# Designing a nanobody against L-rhamnose mutarotase

The target is bacterial L-rhamnose mutarotase: MKRIAEIIRVKKDRLSEYVKLHNNIPDEVLVEIKKANISNYSIFLDKETLFAYFEYTGDDFERDMSRMAKSEIIKIWWRKTDLCQEPFLDRDQGDWWKKLEQVFLWSK

The starting nanobody, numbered sequentially along its chain: QVQLQESGGGLVQAGGSLRLSCAASGNILEDYRMGWYRQAPGKEREFVAAISPTGYTDYADSVKGRFTISRDNAKNTVYLQMNSLKPEDTAVYYCASYYFAYWGQGTQVTVSS

A model of the two together, with the target as the first chain:
Amino acid sequence: MKRIAEIIRVKKDRLSEYVKLHNNIPDEVLVEIKKANISNYSIFLDKETLFAYFEYTGDDFERDMSRMAKSEIIKIWWRKTDLCQEPFLDRDQGDWWKKLEQVFLWSK
Amino acid sequence: QVQLQESGGGLVQAGGSLRLSCAASGNILEDYRMGWYRQAPGKEREFVAAISPTGYTDYADSVKGRFTISRDNAKNTVYLQMNSLKPEDTAVYYCASYYFAYWGQGTQVTVSS
């Protein structure tokens, strides 16, 4: 299992739109996320910074993400969220969200 | 189904320039983060450049200042302008959407010393 934490900025004038989108997330988007072996997905907001956390339980993350990226419902969803987001300049090359380093894990 | 087709590759002397084009069927450029990747024989595929639907760009350190990615949504086309080419830039260049959901067959770029 992989634990992923990532950050991105939300555009100040689209913050309310971003929150409304997630209050009304289509069930079909959640189905595609589950098919990609992603669980415990949460997004937190502080000012204009979004913090996402999720757990990946599959055996090939890139393949699962590639399959999800072909979904028409995911394409439509990501287009809406991309309009609201602004990437950090110091993110890894080729990424959209900026990956965070895990510095502590306690699991019973 | 989205299809991508690269063009504009060829043989060029070191220090020269090429412009690669990636034509998309369908309306992919409005909906996807797009990128250029390259692979030389015996090496892993390498990220080159990316452009978001809203115009944010990113580049590999090895090409910053020399390569420019751009898009023309009216033509459903992504471009890679490559200047100051080096022999190390020799590779097959691929246009791809995010996570390689869609990608083309590639175009060969060969830079002679």
């Amino acid at each position: 299992m992989k634990r992923i934490a990532e950050i991105i900025r939300v555009k100040k004038d689209r913050l309310s739109e971003y929150v409304k989108l997630h209050n009304n997330i289509p069930d079909e988007v959640l189905v595609e996320i589950k098919k990609a072996n992603i669980s415990n997905y949460s997004i937190f907001l502080d000012k204009e910074t979004l913090f996402a956390y999720f757990e990946y339980t599959g055996d090939d993350f890139e393949r699962d993400m590639s399959r999800m990226a072909k979904s028409e419902i995911i394409k439509i969803w990501w287009r809406k969220t991309d309009l609201c987001q602004e990437p950090f300049l110091d993110r890894d090359q080729g990424d959209w969200w900026k990956k965070l380093e895990q510095v502590f894990l306690w699991s019973k | 189904q989205v299809q991508l087709q690269e063009s504009g590759g060829g043989l060029v002397q070191a220090g020269g320039s090429l412009r690669l084009s990636c034509a998309a069927s369908g309306n992919i450029l409005e909906d996807y983060r797009m990128g250029w990747y390259r692979q030389a024989p015996g090496k892993e595929r390498e990220f080159v450049a990316a452009i978001s639907p809203t115009g944010y760009t990113d580049y590999a350190d090895s090409v910053k200042g020399r390569f420019t990615i751009s898009r023309d949504n009216a033509k459903n086309t992504v471009y890679l302008q490559m200047n100051s080419l080096k022999p190390e830039d020799t590779a097959v260049y691929y246009c791809a959407s995010y996570y390689f959901a869609y990608w083309g067959q590639g175009t060969q770029v060969t830079v002679s010393s």

All structures and outcomes here are computed, so any statement about binding is a prediction, not a measurement.

## Contacts across the three CDR loops

How does the starting design, our initial reference, respond to Y to F at position 56 in CDR2 plus Y to M at position 99 in CDR3? It ranks far worse, with no reliable pose. In the reference, Y56 rests against the target's E86, P87 and W96, and Y99 against its E62 and M65. Either substitution could be responsible.

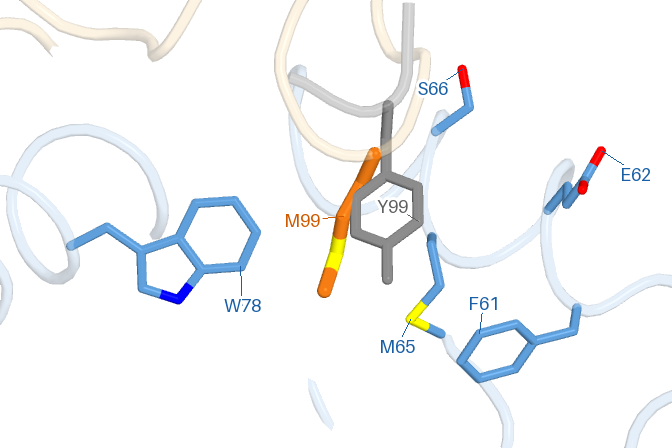
Y to M at position 99 near target E62, M65 and W78, with the old side chain gray, the new orange and the target blue. The close-ups each come from a single predicted structure, whose polar contacts are dashed; the text goes by what most predictions agree on, which may be fewer bonds.

What does T to S at position 54 in CDR2 do? This trial ranks worse. Threonine sits against target L83, which serine only grazes, and the binder's P53 loses contact with target R79. The missing methyl group probably supplies useful nonpolar packing.

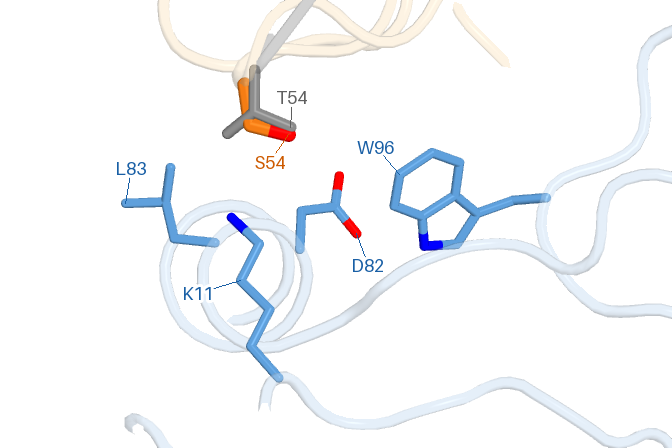
T to S at position 54, with target K11, D82 and L83.

And R to L at position 33 in CDR1? The variant underperforms badly in silico and cannot be placed with confidence. Arginine forms a salt bridge with target D82 and lies against W96. Leucine is shorter and uncharged, so losing that ion pair is a likely cause.

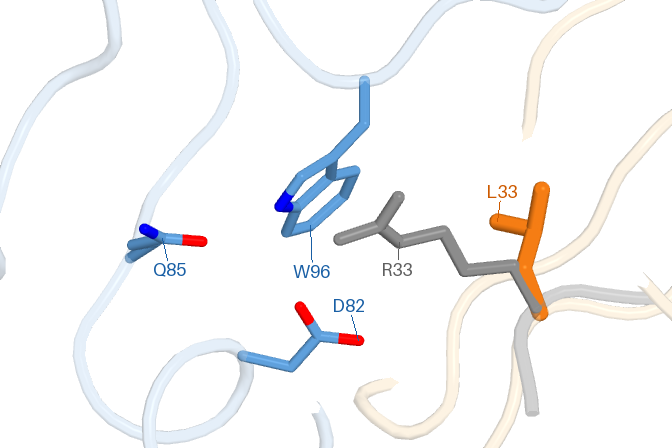
R to L at position 33, overlaid on the earlier pose, with target D82 and W96.

What follows from L to V at position 29 in CDR1 with Y to V at position 98 in CDR3? The pair ranks better and becomes the reference. Neither residue at 29 touches the target consistently. V98 keeps tyrosine's contact with target W78, while the binder's Y99 gains W78 and loses E62. A smaller residue 98 may make room for its neighbor, though neither substitution is tested alone.

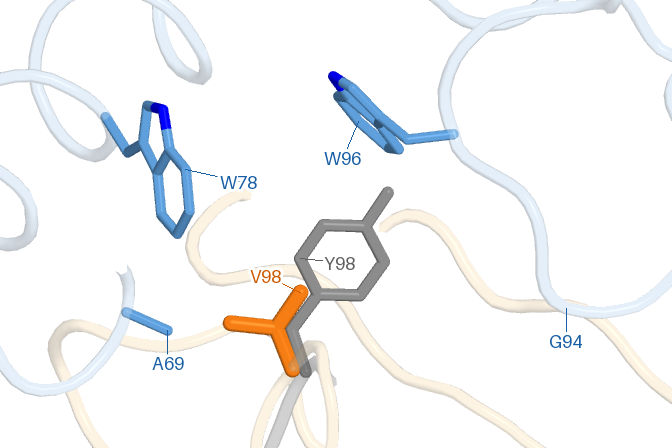
Y to V at position 98, with target A69, W78 and W96.

## CDR3 position 99 and residues in the other loops

Does Y to V at position 99 help or hurt? It ranks far worse, leaving the pose uncertain. Y99 now contacts the target's M65, A69 and W78, and its backbone hydrogen-bonds to S66. Valine probably cannot span this helical surface as the aromatic ring does.

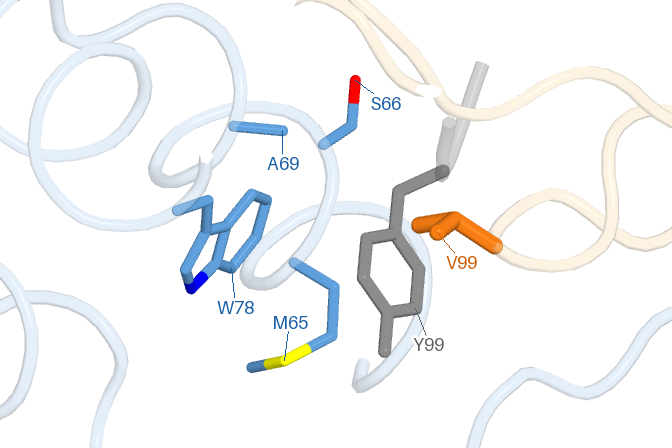
Y to V at position 99, with target M65, A69 and W78.

How about Y to I at position 99, joined by D to G at position 31 in CDR1? Again the design ranks far worse, and no dependable complex emerges. Isoleucine lacks the ring, and glycine gives up D31's salt bridges to target K75 and R79. Either loss could matter.

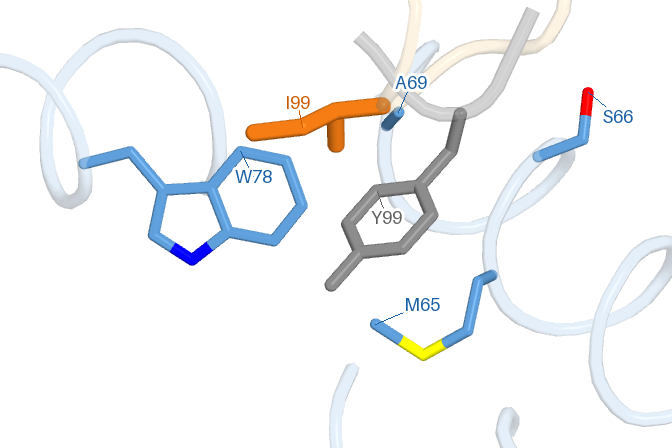
Y to I at position 99, overlaid on the earlier pose, with target M65, A69 and W78.

What if Y to W at position 99 accompanies T to W at position 54? The result underperforms severely in silico, without a credible pose. Tryptophan might crowd target L83 at 54, or M65 and W78 at 99. The failed replacements at 99 are consistent with a need for tyrosine's particular shape, but only valine is tested by itself.

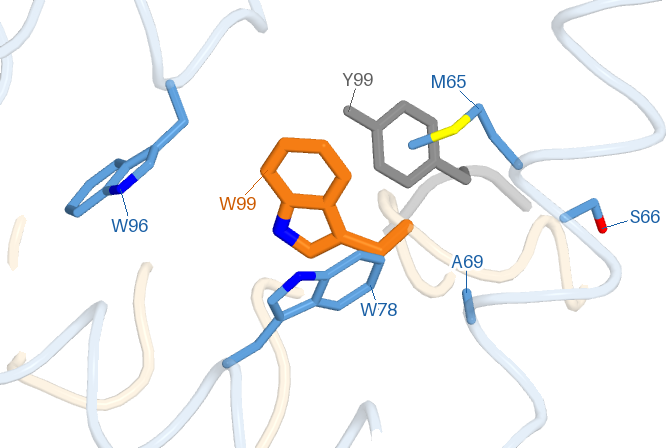
Y to W at position 99, overlaid on the earlier pose, with target M65 and W78.

## CDR2 and the acidic residue at position 31

Where do D to E at position 31 and Y to R at position 56 lead? To a far worse rank and an unresolved binding mode. Glutamate keeps the charge facing target K75 and R79 but extends it farther. Arginine removes the ring that lies against the target's K11, E86, P87 and W96. The two effects cannot be separated.

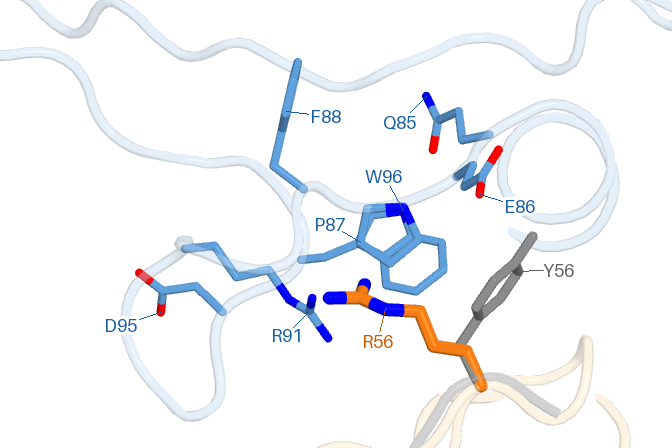
Y to R at position 56, overlaid on the earlier pose, with target E86, P87 and W96.

What comes of S to Y at position 52 in CDR2? On its own, it ranks far worse and yields no trustworthy pose. The small serine tucks against target W96, so there is probably too little space for a ring.

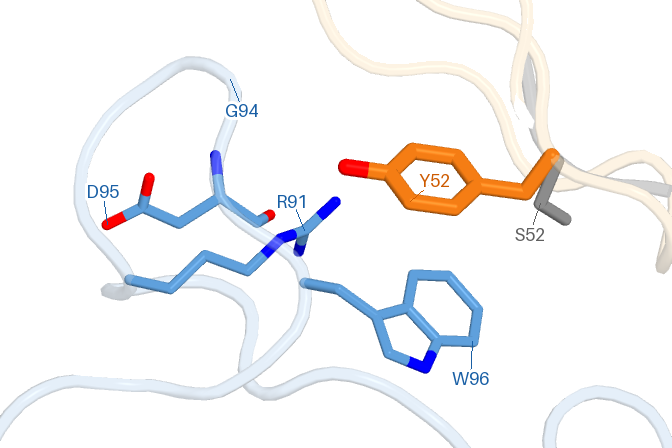
S to Y at position 52, overlaid on the earlier pose, with target G94 and W96.

How does D to E at position 31 fare with Y to N at position 56? This combination also ranks far worse, its placement in doubt. Asparagine offers little nonpolar surface to target P87 and W96. However, E31 is shared with the R56 variant and could explain both results.

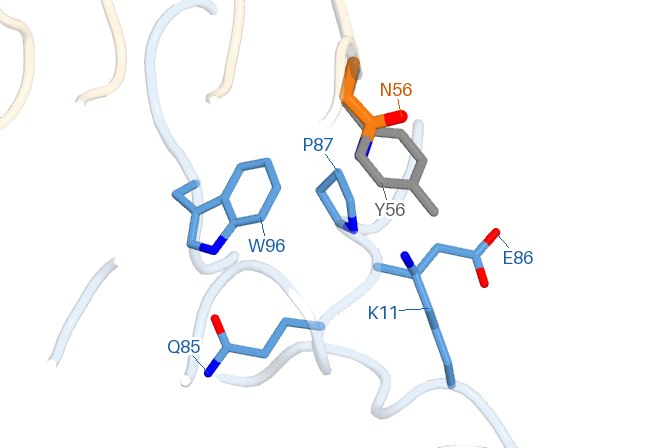
Y to N at position 56, overlaid on the earlier pose, with target E86, P87 and W96.

Consider D to G at position 31 with D to Q at position 58 in CDR2: what changes? The design underperforms heavily in silico, and the pose becomes unreliable. D58 hydrogen-bonds to the backbone of target G94, a geometry the longer glutamine may miss. The loss of D31's salt bridges is just as plausible a cause.

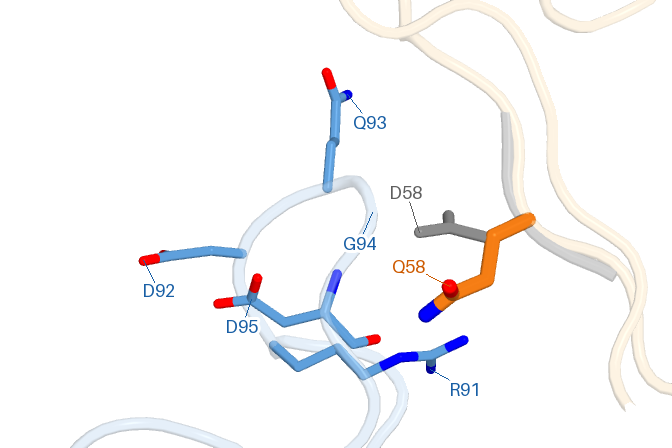
D to Q at position 58, overlaid on the earlier pose, with target Q93 and G94.

What about D to A at position 31 with T to S at position 57 in CDR2? They rank far worse, with no convincing complex. T57 only brushes target R91, so suspicion falls on removing the acid beside target K75 and R79. Since E31 variants also fail, aspartate's length may matter along with its charge, although position 31 never changes alone.

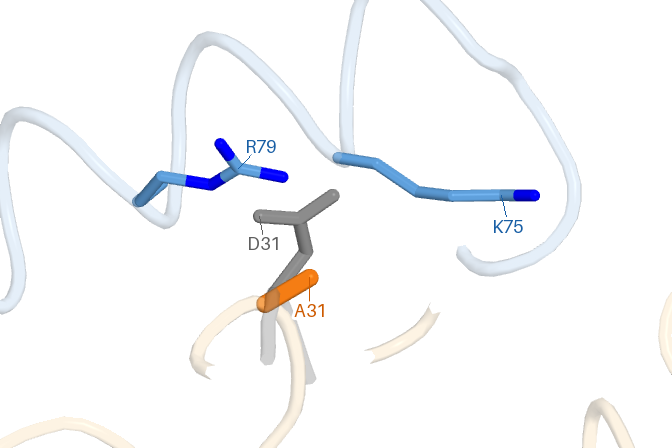
D to A at position 31, with target K75 and R79.

## The target's helical face

What is the effect of E to R at position 30 and Y to Q at position 32, both in CDR1? Together they outperform the reference in silico and replace it. This is surprising, because R30 trades a salt bridge with target R79 for a nearby like charge. Q32 still touches target K75 but loses tyrosine's hydrogen bond to the backbone of A69. Meanwhile the binder's Y102 gains packing and a hydrogen bond with K75, as D31 stops packing there. That rearrangement may outweigh the losses, but neither substitution can be credited individually.

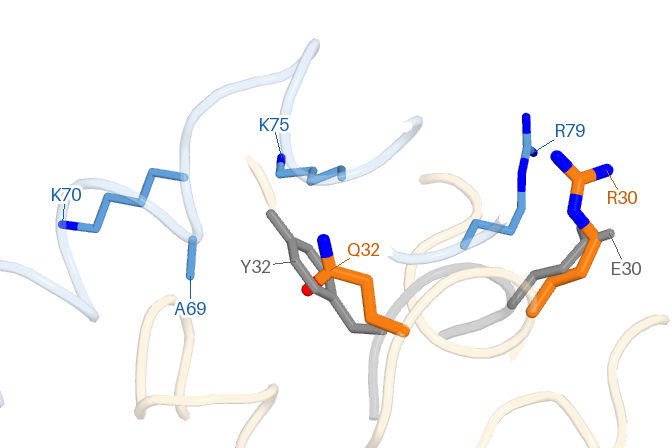
Y to Q at position 32 and E to R at position 30, with target A69, K75 and R79.

How do P to E at position 53 in CDR2 and A to R at position 101 in CDR3 perform? They rank far worse, and no pose is well supported. P53 just reaches target D82, which could repel glutamate. A101 fits against target A69, where arginine may be too bulky.

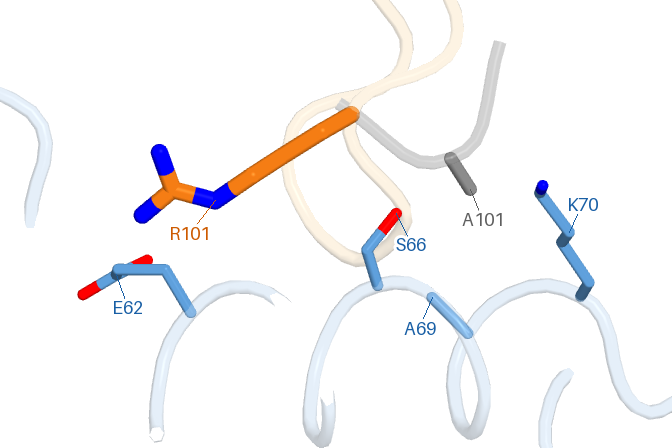
A to R at position 101, overlaid on the earlier pose, with target A69 and K70.

And T to R at position 54 with F to W at position 100 in CDR3? The trial underperforms by a wide margin in silico, with an indeterminate pose. A long, charged residue replaces the compact one on target L83, and a larger ring might disturb the backbone hydrogen bond from position 100 to target S66. Either could be at fault.

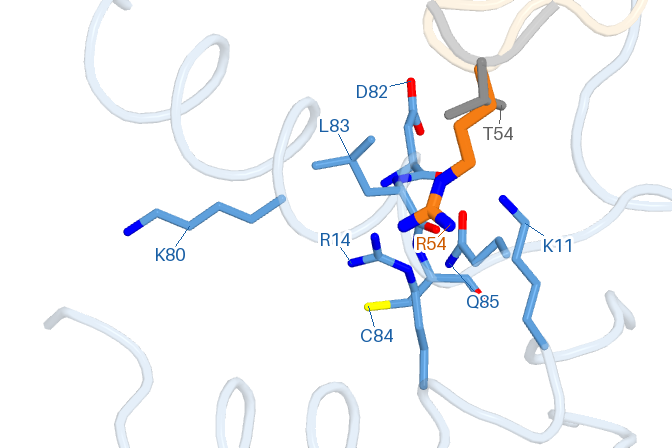
T to R at position 54, overlaid on the earlier pose, with target K11, D82 and L83.

What happens with Y to A at position 102 in CDR3? The design ranks far worse and loses its well-defined pose. Tyrosine lies against the target's K70 and K75 and hydrogen-bonds to K75. Alanine has neither ring nor hydroxyl, which suggests that these contacts are important.

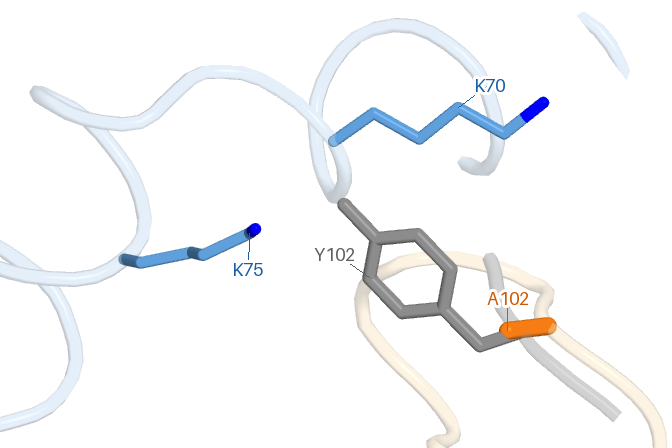
Y to A at position 102, overlaid on the earlier pose, with target K70 and K75.

## Along CDR2

What does P to I at position 53 bring? It ranks better and is carried forward as the reference. Where proline only skims target D82, isoleucine packs against R79, D82 and L83, probably filling space with its branched, nonpolar side chain. The binder's Y56 also gains a hydrogen bond to target E86 while leaving K11.

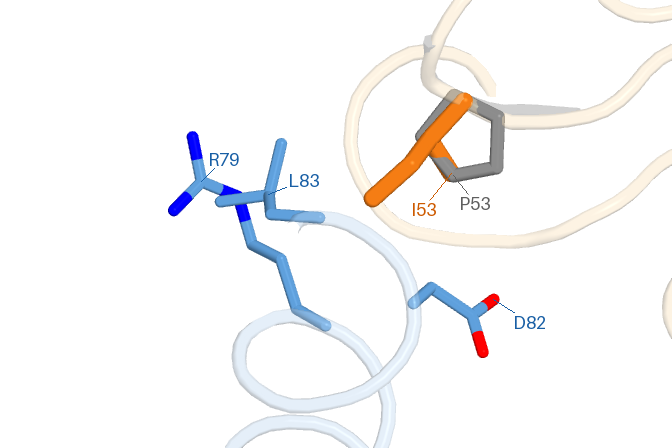
P to I at position 53, with target R79, D82 and L83.

Does Y to R at position 59 make a difference? It ranks about level, so the reference stays. Both residues make only glancing contact with target Q93, suggesting a peripheral position.

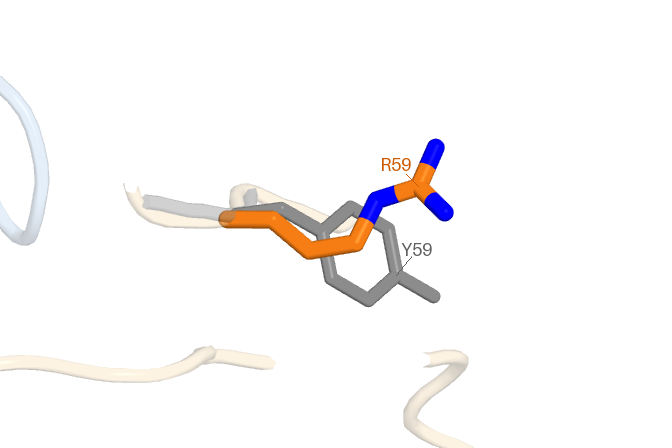
Y to R at position 59, with no target residue near enough to draw.

How does I to T at position 53 do alongside F to L at position 100? The pair ranks worse. The smaller, polar threonine retains only a faint contact with target D82, and L100 loses the backbone hydrogen bond to target S66. The binder's Y56 also loses its bond to target E86. New contacts elsewhere, including binder I28 with target K75, apparently do not compensate.

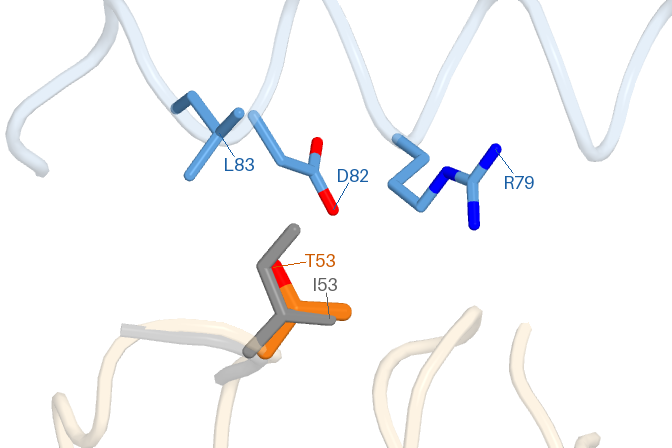
I to T at position 53, with target R79, D82 and L83.

## What this target wants from a binder

The best design carries V29, R30, Q32, I53 and V98, and it ranks far better than the start, with a confidently predicted interface: QVQLQESGGGLVQAGGSLRLSCAASGNIVRDQRMGWYRQAPGKEREFVAAISITGYTDYADSVKGRFTISRDNAKNTVYLQMNSLKPEDTAVYYCASVYFAYWGQGTQVTVSS

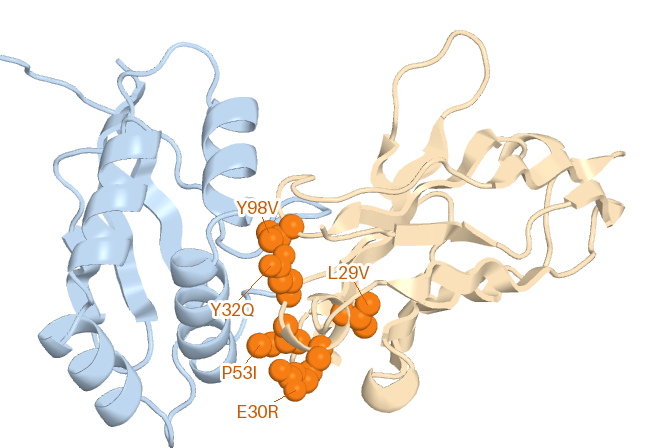
The final complex, with the target pale blue, the binder pale orange and side chains that differ from the start as orange spheres.

The predictions favor tyrosines at binder positions 99 and 102, the first against target M65 and W78, the second against K70 and K75. They also favor arginine at 33 opposite target D82, a small residue at 52 beside W96, and isoleucine at 53 with threonine at 54 to cover L83.

Evidence from paired substitutions is less certain. It supports keeping the binder's D31 by target R79, Y56 on P87 and W96, D58 by G94, F100 by S66 and A101 on A69. Valine suffices at 98, and position 59 tolerates arginine.

The changes to avoid, on these predictions, are adding bulk at 52, removing the charge at 33, and shrinking 54, 99 or 102.